# Fitting a nanobody to a DUF3846 protein

A tyrosine on a beta strand marked the binding site on the target, a DUF3846 domain-containing protein from Pseudomonadota. The site also held loop phenylalanines and several acidic side chains. All structures and binding outcomes here were predicted by a computer model, not measured.

Target sequence: MIGDKIIIPGESLDGIHLGENIDNIIGSLKKKYLVERAEGVVYLNNDEVLIGVEDDGFIYTVMCGKNFKGNYKNKLWAGMTVKDVLNNSNEQVAFGGCVVVDKIDGIGLPLPEGYDDFEKITDFLSLDFVFDYLSIFKKSF

Starting nanobody: QLQLVESGGGLVQAGGSMRLSCAASRNIIVYSMGWHRQAPGKQRELVAKITEDTTKYADSVKGRFTISRDNTKNTVYLQMNSLKVEDTAVYYCAALNLYTAGRYWGQGTQVTVSS

Folding the sequences together gives this model.
Amino acid sequence: MIGDKIIIPGESLDGIHLGENIDNIIGSLKKKYLVERAEGVVYLNNDEVLIGVEDDGFIYTVMCGKNFKGNYKNKLWAGMTVKDVLNNSNEQVAFGGCVVVDKIDGIGLPLPEGYDDFEKITDFLSLDFVFDYLSIFKKSF
Amino acid sequence: QLQLVESGGGLVQAGGSMRLSCAASRNIIVYSMGWHRQAPGKQRELVAKITEDTTKYADSVKGRFTISRDNTKNTVYLQMNSLKVEDTAVYYCAALNLYTAGRYWGQGTQVTVSS
Repeated sequence: MIGDKIIIPGESLDGIHLGENIDNIIGSLKKKYLVERAEGVVYLNNDEVLIGVEDDGFIYTVMCGKNFKGNYKNKLWAGMTVKDVLNNSNEQVAFGGCVVVDKIDGIGLPLPEGYDDFEKITDFLSLDFVFDYLSIFKKSF
Repeated sequence: QLQLVESGGGLVQAGGSMRLSCAASRNIIVYSMGWHRQAPGKQRELVAKITEDTTKYADSVKGRFTISRDNTKNTVYLQMNSLKVEDTAVYYCAALNLYTAGRYWGQGTQVTVSS
């Protein structure tokens, strides 16, 4: 249900489902949010939620920003630090330009632009670095 | 920030061929890469796109255009054969990250097909 603040890796964020067409839900989104659309992204209340949309309208990713009031199992949330990530997980890998933890497929913390790999998360990021977004995407493993 | 630079455009006679290149400032493995074009007075349209697994073409260019990528050079190509006057447009490279929301555009390169 749109606006439910629930995060389901590889499936949905805030009731917005991967693989759905934006045209089917845009009316419902406008009832709950300030909606802006630019360059293949639909923004809800600025960057509270960001929806990645292909040219044909299909949703390939949904992200939330720091003002989003949901989290994944108190384990992952937008606005967490590298220290938080290390405290909440045993394994961290770079995948698709994101940090993925504990082999949890379909959810990740986008890395800064220009960063796309690491051996240890602290190779390029300090403990107090803040991840601005949490992203869901199609599962691969 | 991902930078995209197109090259290879110019003037060509109808029936001719041309190859466009798009150089990316970093590796492109996580991106869906594509070519769009905009003719005078028309909306920008998708011409071709390529992911790791798939390619897709506009109907108007199928069989004539081929998109390809070289991940070691961070470069995407558009081979354009059997060019027609109606292919005249500014051609733009675009990139879309499959795991985060966002799209990046190059500055465009002019292709002019004369009869």

Residues are numbered sequentially along each chain, not by an antibody scheme. A script chose the substitutions and made each variant from the running best.

## CDR3 and the target's aromatic residues

The first variant combined Tyr99Pro and Arg103Asp in CDR3, the nanobody's third binding loop. Tyr99 had rested against target Phe95, Gly96 and Phe137 and made a backbone hydrogen bond to Ser135, while Arg103 had formed a salt bridge with target Asp55. The pair appeared highly detrimental to predicted binding and was dropped. The model could not place this binder reliably. Proline removed an aromatic ring and a backbone NH, and aspartate put negative charge near an acidic surface, so either could have been responsible.

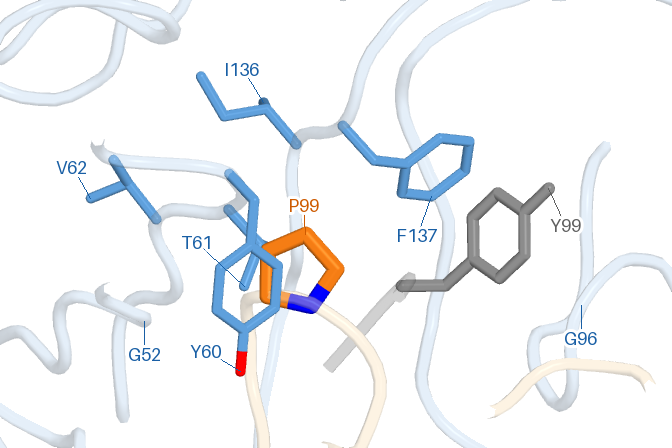
Tyr99Pro, laid onto the earlier pose near target Tyr60, Gly96 and Phe137, with the old side chain gray, the new one orange and target residues blue. Each close-up shows one of several predicted models, with close polar atoms joined by dashes; the description keeps to bonds found in a majority of the models.

Next came Arg26Val in CDR1 with Thr100Phe in CDR3. Arg26 had only grazed target Glu113, Gly114 and Asp116, and Thr100 had lain against target Met63 and Pro110. These substitutions left predicted binding about as it was and were not kept. Val26 met target Gly114, Phe100 touched target Gly97 and Pro110, and binder Tyr104 settled against target Glu113. The new contacts may simply have offset the old.

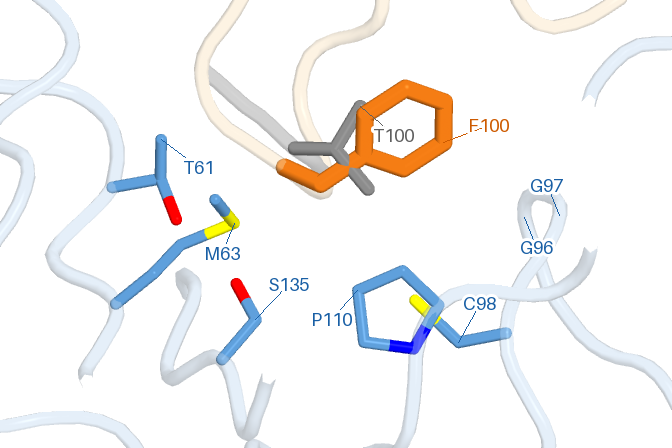
Thr100Phe among target Met63, Gly97 and Pro110.

Leu98Val shortened a CDR3 side chain that had brushed target Tyr60, Thr61 and Phe137. The variant gave a predicted affinity gain and became the running best. Val98 packed against target Tyr60, and binder Tyr104 against Glu113. Binder Arg103 traded its salt bridge for a hydrogen bond to the backbone of target Glu39, while binder Ala101 left target Val41 and Met63. The gain may therefore have reflected a reseating of the whole loop.

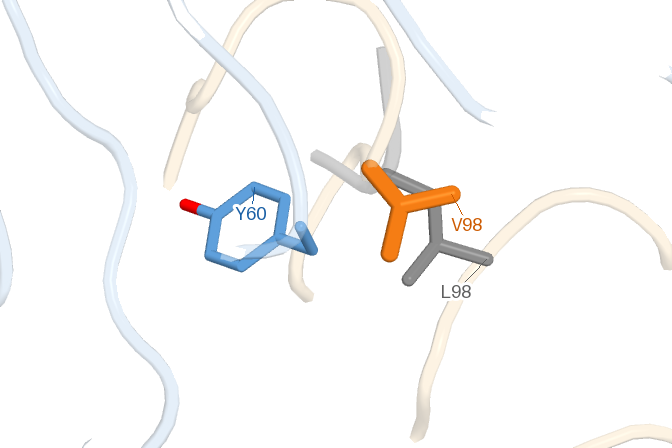
Leu98Val beside target Tyr60.

Asn97Asp was then paired with Tyr99Val. Asn97 had hydrogen-bonded to the backbone of target Gly96, and Tyr99 still lay against target Phe95, Gly96 and Phe137. This variant was predicted to bind far worse and was discarded. No dependable pose emerged. Aspartate lacks asparagine's side-chain hydrogen bond donor, and valine has much less reach than tyrosine, but these possible causes could not be separated.

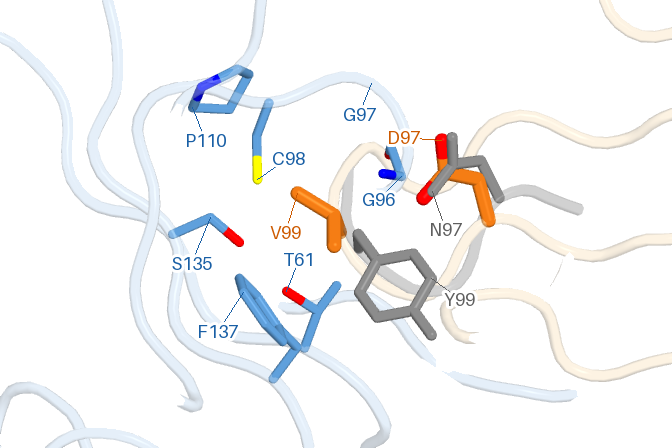
Tyr99Val and Asn97Asp near target Gly96, Ser135 and Phe137.

Tyr99Ser and Tyr104Asn replaced two binder rings, the first lying on the target's Phe95 and Phe137 patch and the second against its Glu113. According to the prediction, the variant bound far worse than the running best, which stayed unchanged. Ser99 kept the backbone bond to target Ser135, touched Phe137 and hydrogen-bonded to the Gly96 backbone, but lost Phe95. Asn104 found no stable partner. Binder Asn97 and Val98 also lost their contacts, while Thr100 and Gly102 gained backbone bonds to target Tyr60. New polar bonds apparently could not make up for the lost packing.

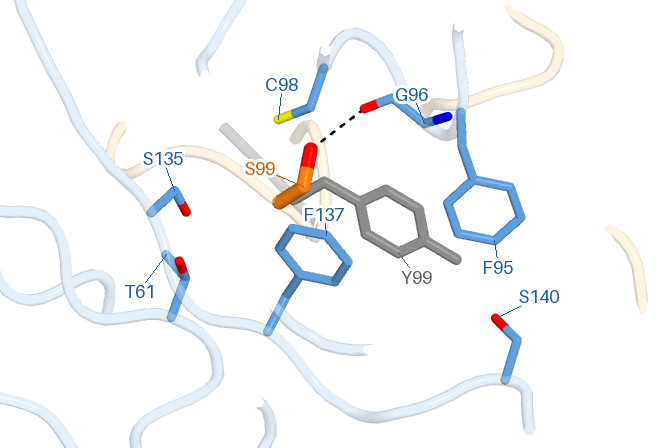
Tyr99Ser with target Phe95, Gly96, Ser135 and Phe137.

## The charged edges of the site

Lys49Arg in CDR2 came with Leu96Ile in CDR3. Lys49 had formed a salt bridge with target Glu54, and Leu96 had leaned on target Tyr60. With both substitutions, the nanobody ranked alongside the running best in predicted binding, and neither was retained. Arg49 bridged to target Glu54 and Asp55, Ile96 stayed on Tyr60, and binder Asp53 paired with target Lys138. Exposed salt bridges often add little because water competes for the charges, which might explain the tie.

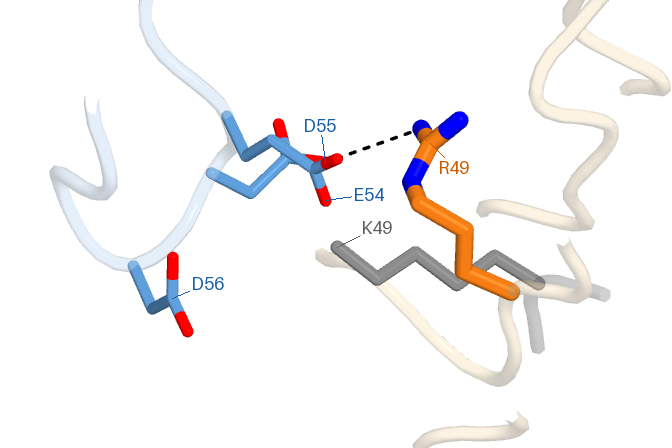
Lys49Arg near target Glu54, Asp55 and Asp56.

Arg26Tyr changed a CDR1 residue that had been in faint contact with target Gly114 and Asp116. It appeared detrimental to predicted binding and was set aside. Tyr26 packed against target Gly114, but CDR3 also shifted. Binder Thr100 and Ala101 gained contact with target Met63, and Ala101 with Val41, whereas binder Val98 lost target Tyr60 and binder Arg103 lost target Glu39. That rearrangement may have mattered. Charge loss alone was a doubtful explanation, since the variant carrying Val26 had held level.

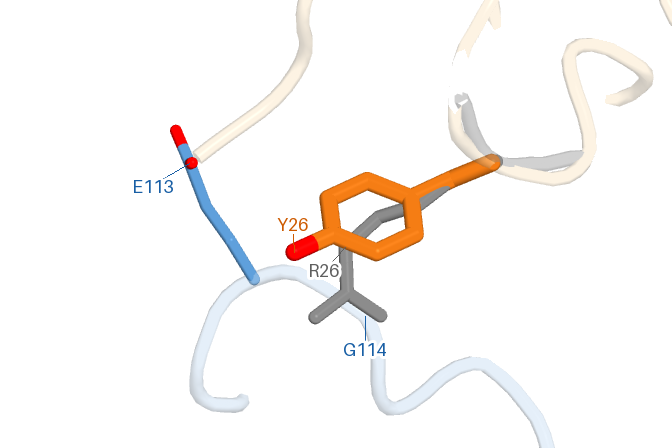
Arg26Tyr near target Glu113 and Gly114, with the old binder laid onto the new pose.

## The target's strands and loop phenylalanines

Ala101Met and Gly102Asn enlarged two small CDR3 residues. Ala101 had touched target Tyr60, and Gly102 had made no lasting contact. Together they strengthened predicted binding, and both were carried forward. Met101 spread across target Val41, Leu50, Ile51, Gly52, Tyr60, Thr61, Val62 and Met63. Asn102 only skimmed target Glu113, and binder Arg103 lost its bond to target Glu39. A flexible, nonpolar methionine plausibly covered strand surface that alanine could not reach, although neither substitution was tested alone.

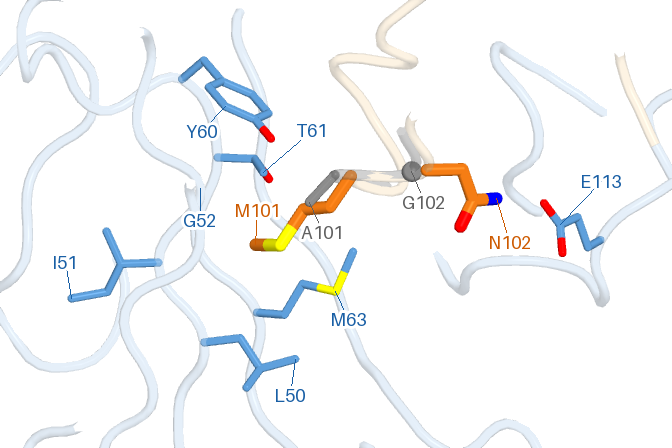
Ala101Met and Gly102Asn with target Leu50, Ile51, Gly52, Tyr60, Met63 and Glu113.

Val98Leu, a return to the starting residue, was combined with Tyr99Leu. Val98 had sat on target Tyr60, and Tyr99 on target Phe95, Gly96 and Phe137. The result was a predicted affinity gain and a new running best. Leu99 preserved the tyrosine's contacts, including the backbone bond to target Ser135, and added Cys98 and Phe141. Leu98 touched target Tyr60 and Phe141. In CDR1, Val30 reached target Phe95 and Phe141, and Ser32 hydrogen-bonded to target Glu54.

The two binder loops seemed to form a shared hydrophobic cluster around target Phe141. Valine had earlier beaten leucine at position 98, so either the preference there depended on its neighbors or Leu99 outweighed the cost of reverting.

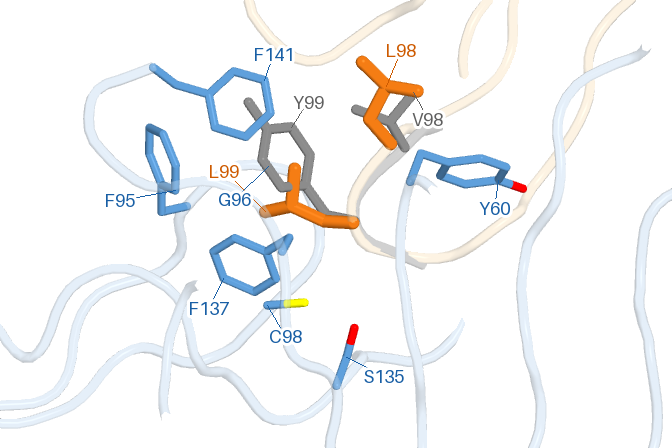
Tyr99Leu and Val98Leu among target Tyr60, Phe95, Phe137 and Phe141.

Ile29Val trimmed a CDR1 side chain that had just reached target Phe141. The variant was predicted to bind about as well and was not adopted. Val29 made fuller contact with that ring, but exchanging such similar side chains probably changed little overall.

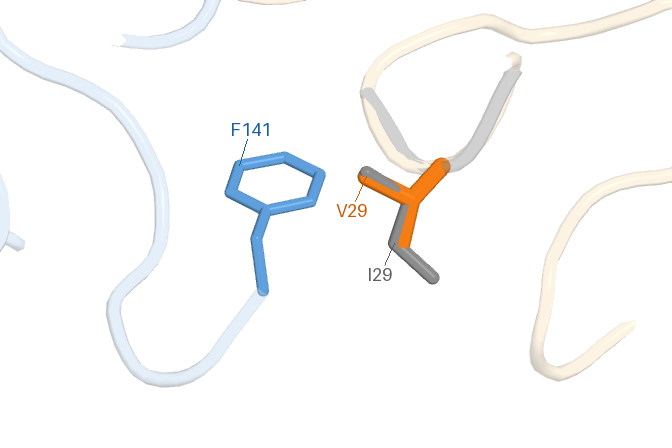
Ile29Val beside target Phe141.

Leu99Met was tried with Arg103Ser. Leu99 had nestled among target Phe95, Gly96, Cys98, Phe137 and Phe141, while Arg103 now only brushed target Glu39, Gly40 and Val53. According to the prediction, the variant bound much like the running best, which remained in place. Met99 reproduced leucine's contacts, and Ser103 had no consistent partner. This suggested that the patch accepted either sizable aliphatic side chain and that Arg103 was dispensable by this stage.

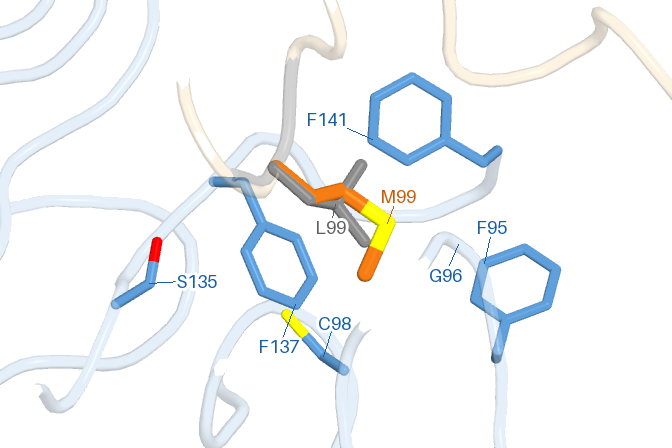
Leu99Met among target Phe95, Cys98, Phe137 and Phe141.

## CDR1 and CDR2 alongside CDR3

Val30Pro and Met101Leu altered both hydrophobic regions of the interface. Val30 had touched target Phe95, Gly96 and Phe141, and Met101 had stretched over the target's strands. With this pair, the nanobody ranked far below the running best in predicted binding, and both were dropped. Pro30 retained only target Gly96, and Leu101 missed target Ile51 and Gly52. Binder Leu98 and Leu99 lost target Phe141, and binder Ser32 lost its hydrogen bond. Proline may have distorted CDR1, branched leucine may have lacked methionine's reach, or both.

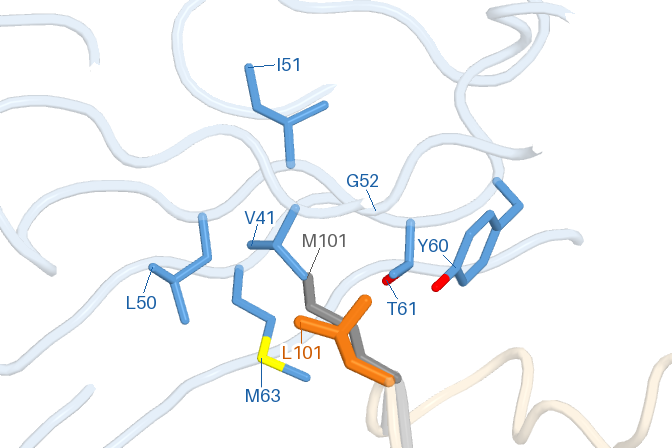
Met101Leu over target Val41, Leu50, Ile51, Gly52, Tyr60 and Met63.

Lys56Tyr in CDR2 accompanied Asn97Ile in CDR3. Lys56 had formed a salt bridge with target Asp56, and Asn97 had bonded to the backbone of target Gly96. The combination appeared strongly detrimental to predicted binding and was discarded. Tyr56 made no persistent contact, and Ile97 scarcely reached Gly96. Binder Thr100 gained target Pro110, but binder Val30 and Leu98 lost target Phe141, and binder Ser32 lost target Glu54. One or both of the replaced polar residues may have helped position the hydrophobic cluster.

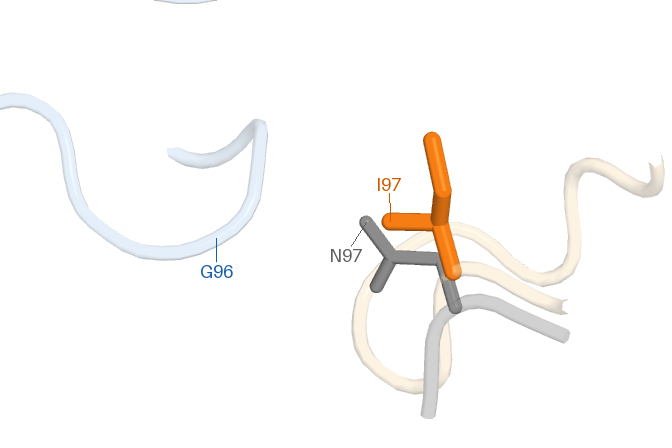
Asn97Ile beside target Gly96.

Val30Pro was also paired with Leu99Pro. Both original residues had contacted target Phe95, Gly96 and Phe141, and Leu99 had also reached Cys98 and Phe137. The two prolines greatly weakened predicted binding and were not kept. Pro30 held target Phe95 and Gly96, while Pro99 packed only against Gly96 and Phe137, though its backbone bond to Ser135 survived. Both lost target Phe141, as did binder Leu98. Binder Ser32 also lost target Glu54, and Met101 lost Ile51. Reduced nonpolar contact and constrained backbones were plausible causes.

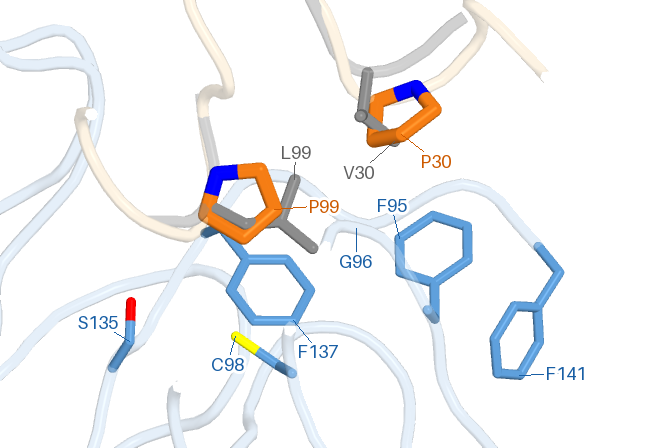
Leu99Pro and Val30Pro near target Phe95, Gly96, Phe137 and Phe141.

Asp53Gln neutralized a CDR2 residue that had formed a salt bridge with target Lys138. Predicted affinity stayed roughly level, and the substitution was not adopted. Gln53 made only glancing contact with the lysine, suggesting that the bridge had contributed little.

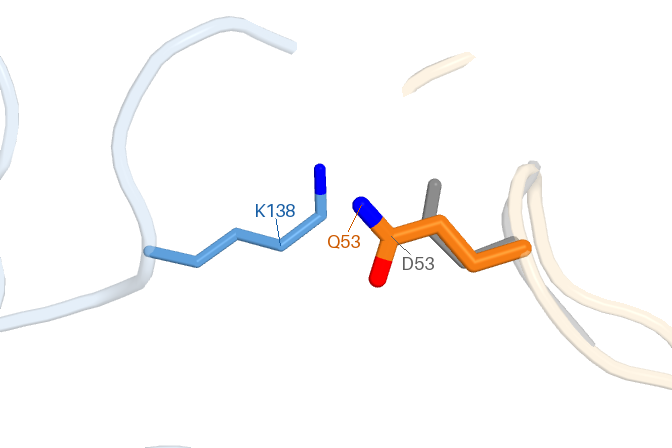
Asp53Gln beside target Lys138.

## The whole interface

The overall best design carried Tyr99Leu, Ala101Met and Gly102Asn, with position 98 back at its original leucine. It ranked far above the starting nanobody in predicted binding, and its interface was modelled with confidence.

Final sequence: QLQLVESGGGLVQAGGSMRLSCAASRNIIVYSMGWHRQAPGKQRELVAKITEDTTKYADSVKGRFTISRDNTKNTVYLQMNSLKVEDTAVYYCAALNLLTMNRYWGQGTQVTVSS

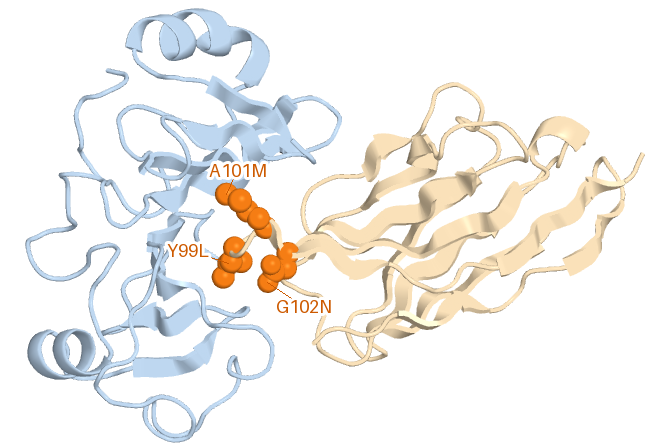
The final complex, with the target pale blue, the binder pale orange and the side chains of Leu99, Met101 and Asn102 as orange spheres.

The predictions favored a binder whose CDR3 covered two nonpolar surfaces. At position 101, a long, flexible methionine spanned the target's strands around Gly52, Tyr60 and Met63. At position 99, leucine or methionine fitted among target Phe95, Phe137 and Phe141 while bonding through its backbone to Ser135. Aliphatic binder residues at 30, 96 and 98 completed the packing on target Tyr60 and Phe141.

Around this core, the favored design had Asn97 bonded to the backbone of target Gly96 and offered partners to the target's acids: Lys49, Lys56 and Ser32 for the Glu54 and Asp56 edge, Arg26 for Asp116, and Asn102 and Tyr104 for Glu113. Binder positions 29, 53 and, in the later design, 103 tolerated change.

The predictions argued against tyrosine at binder position 26. They also disfavored proline at 30 or 99, serine or valine at 99, leucine at 101, aspartate at 103, and replacing Lys56, Asn97 or Tyr104, although each of these warnings came from paired substitutions and so remained less certain for any single position.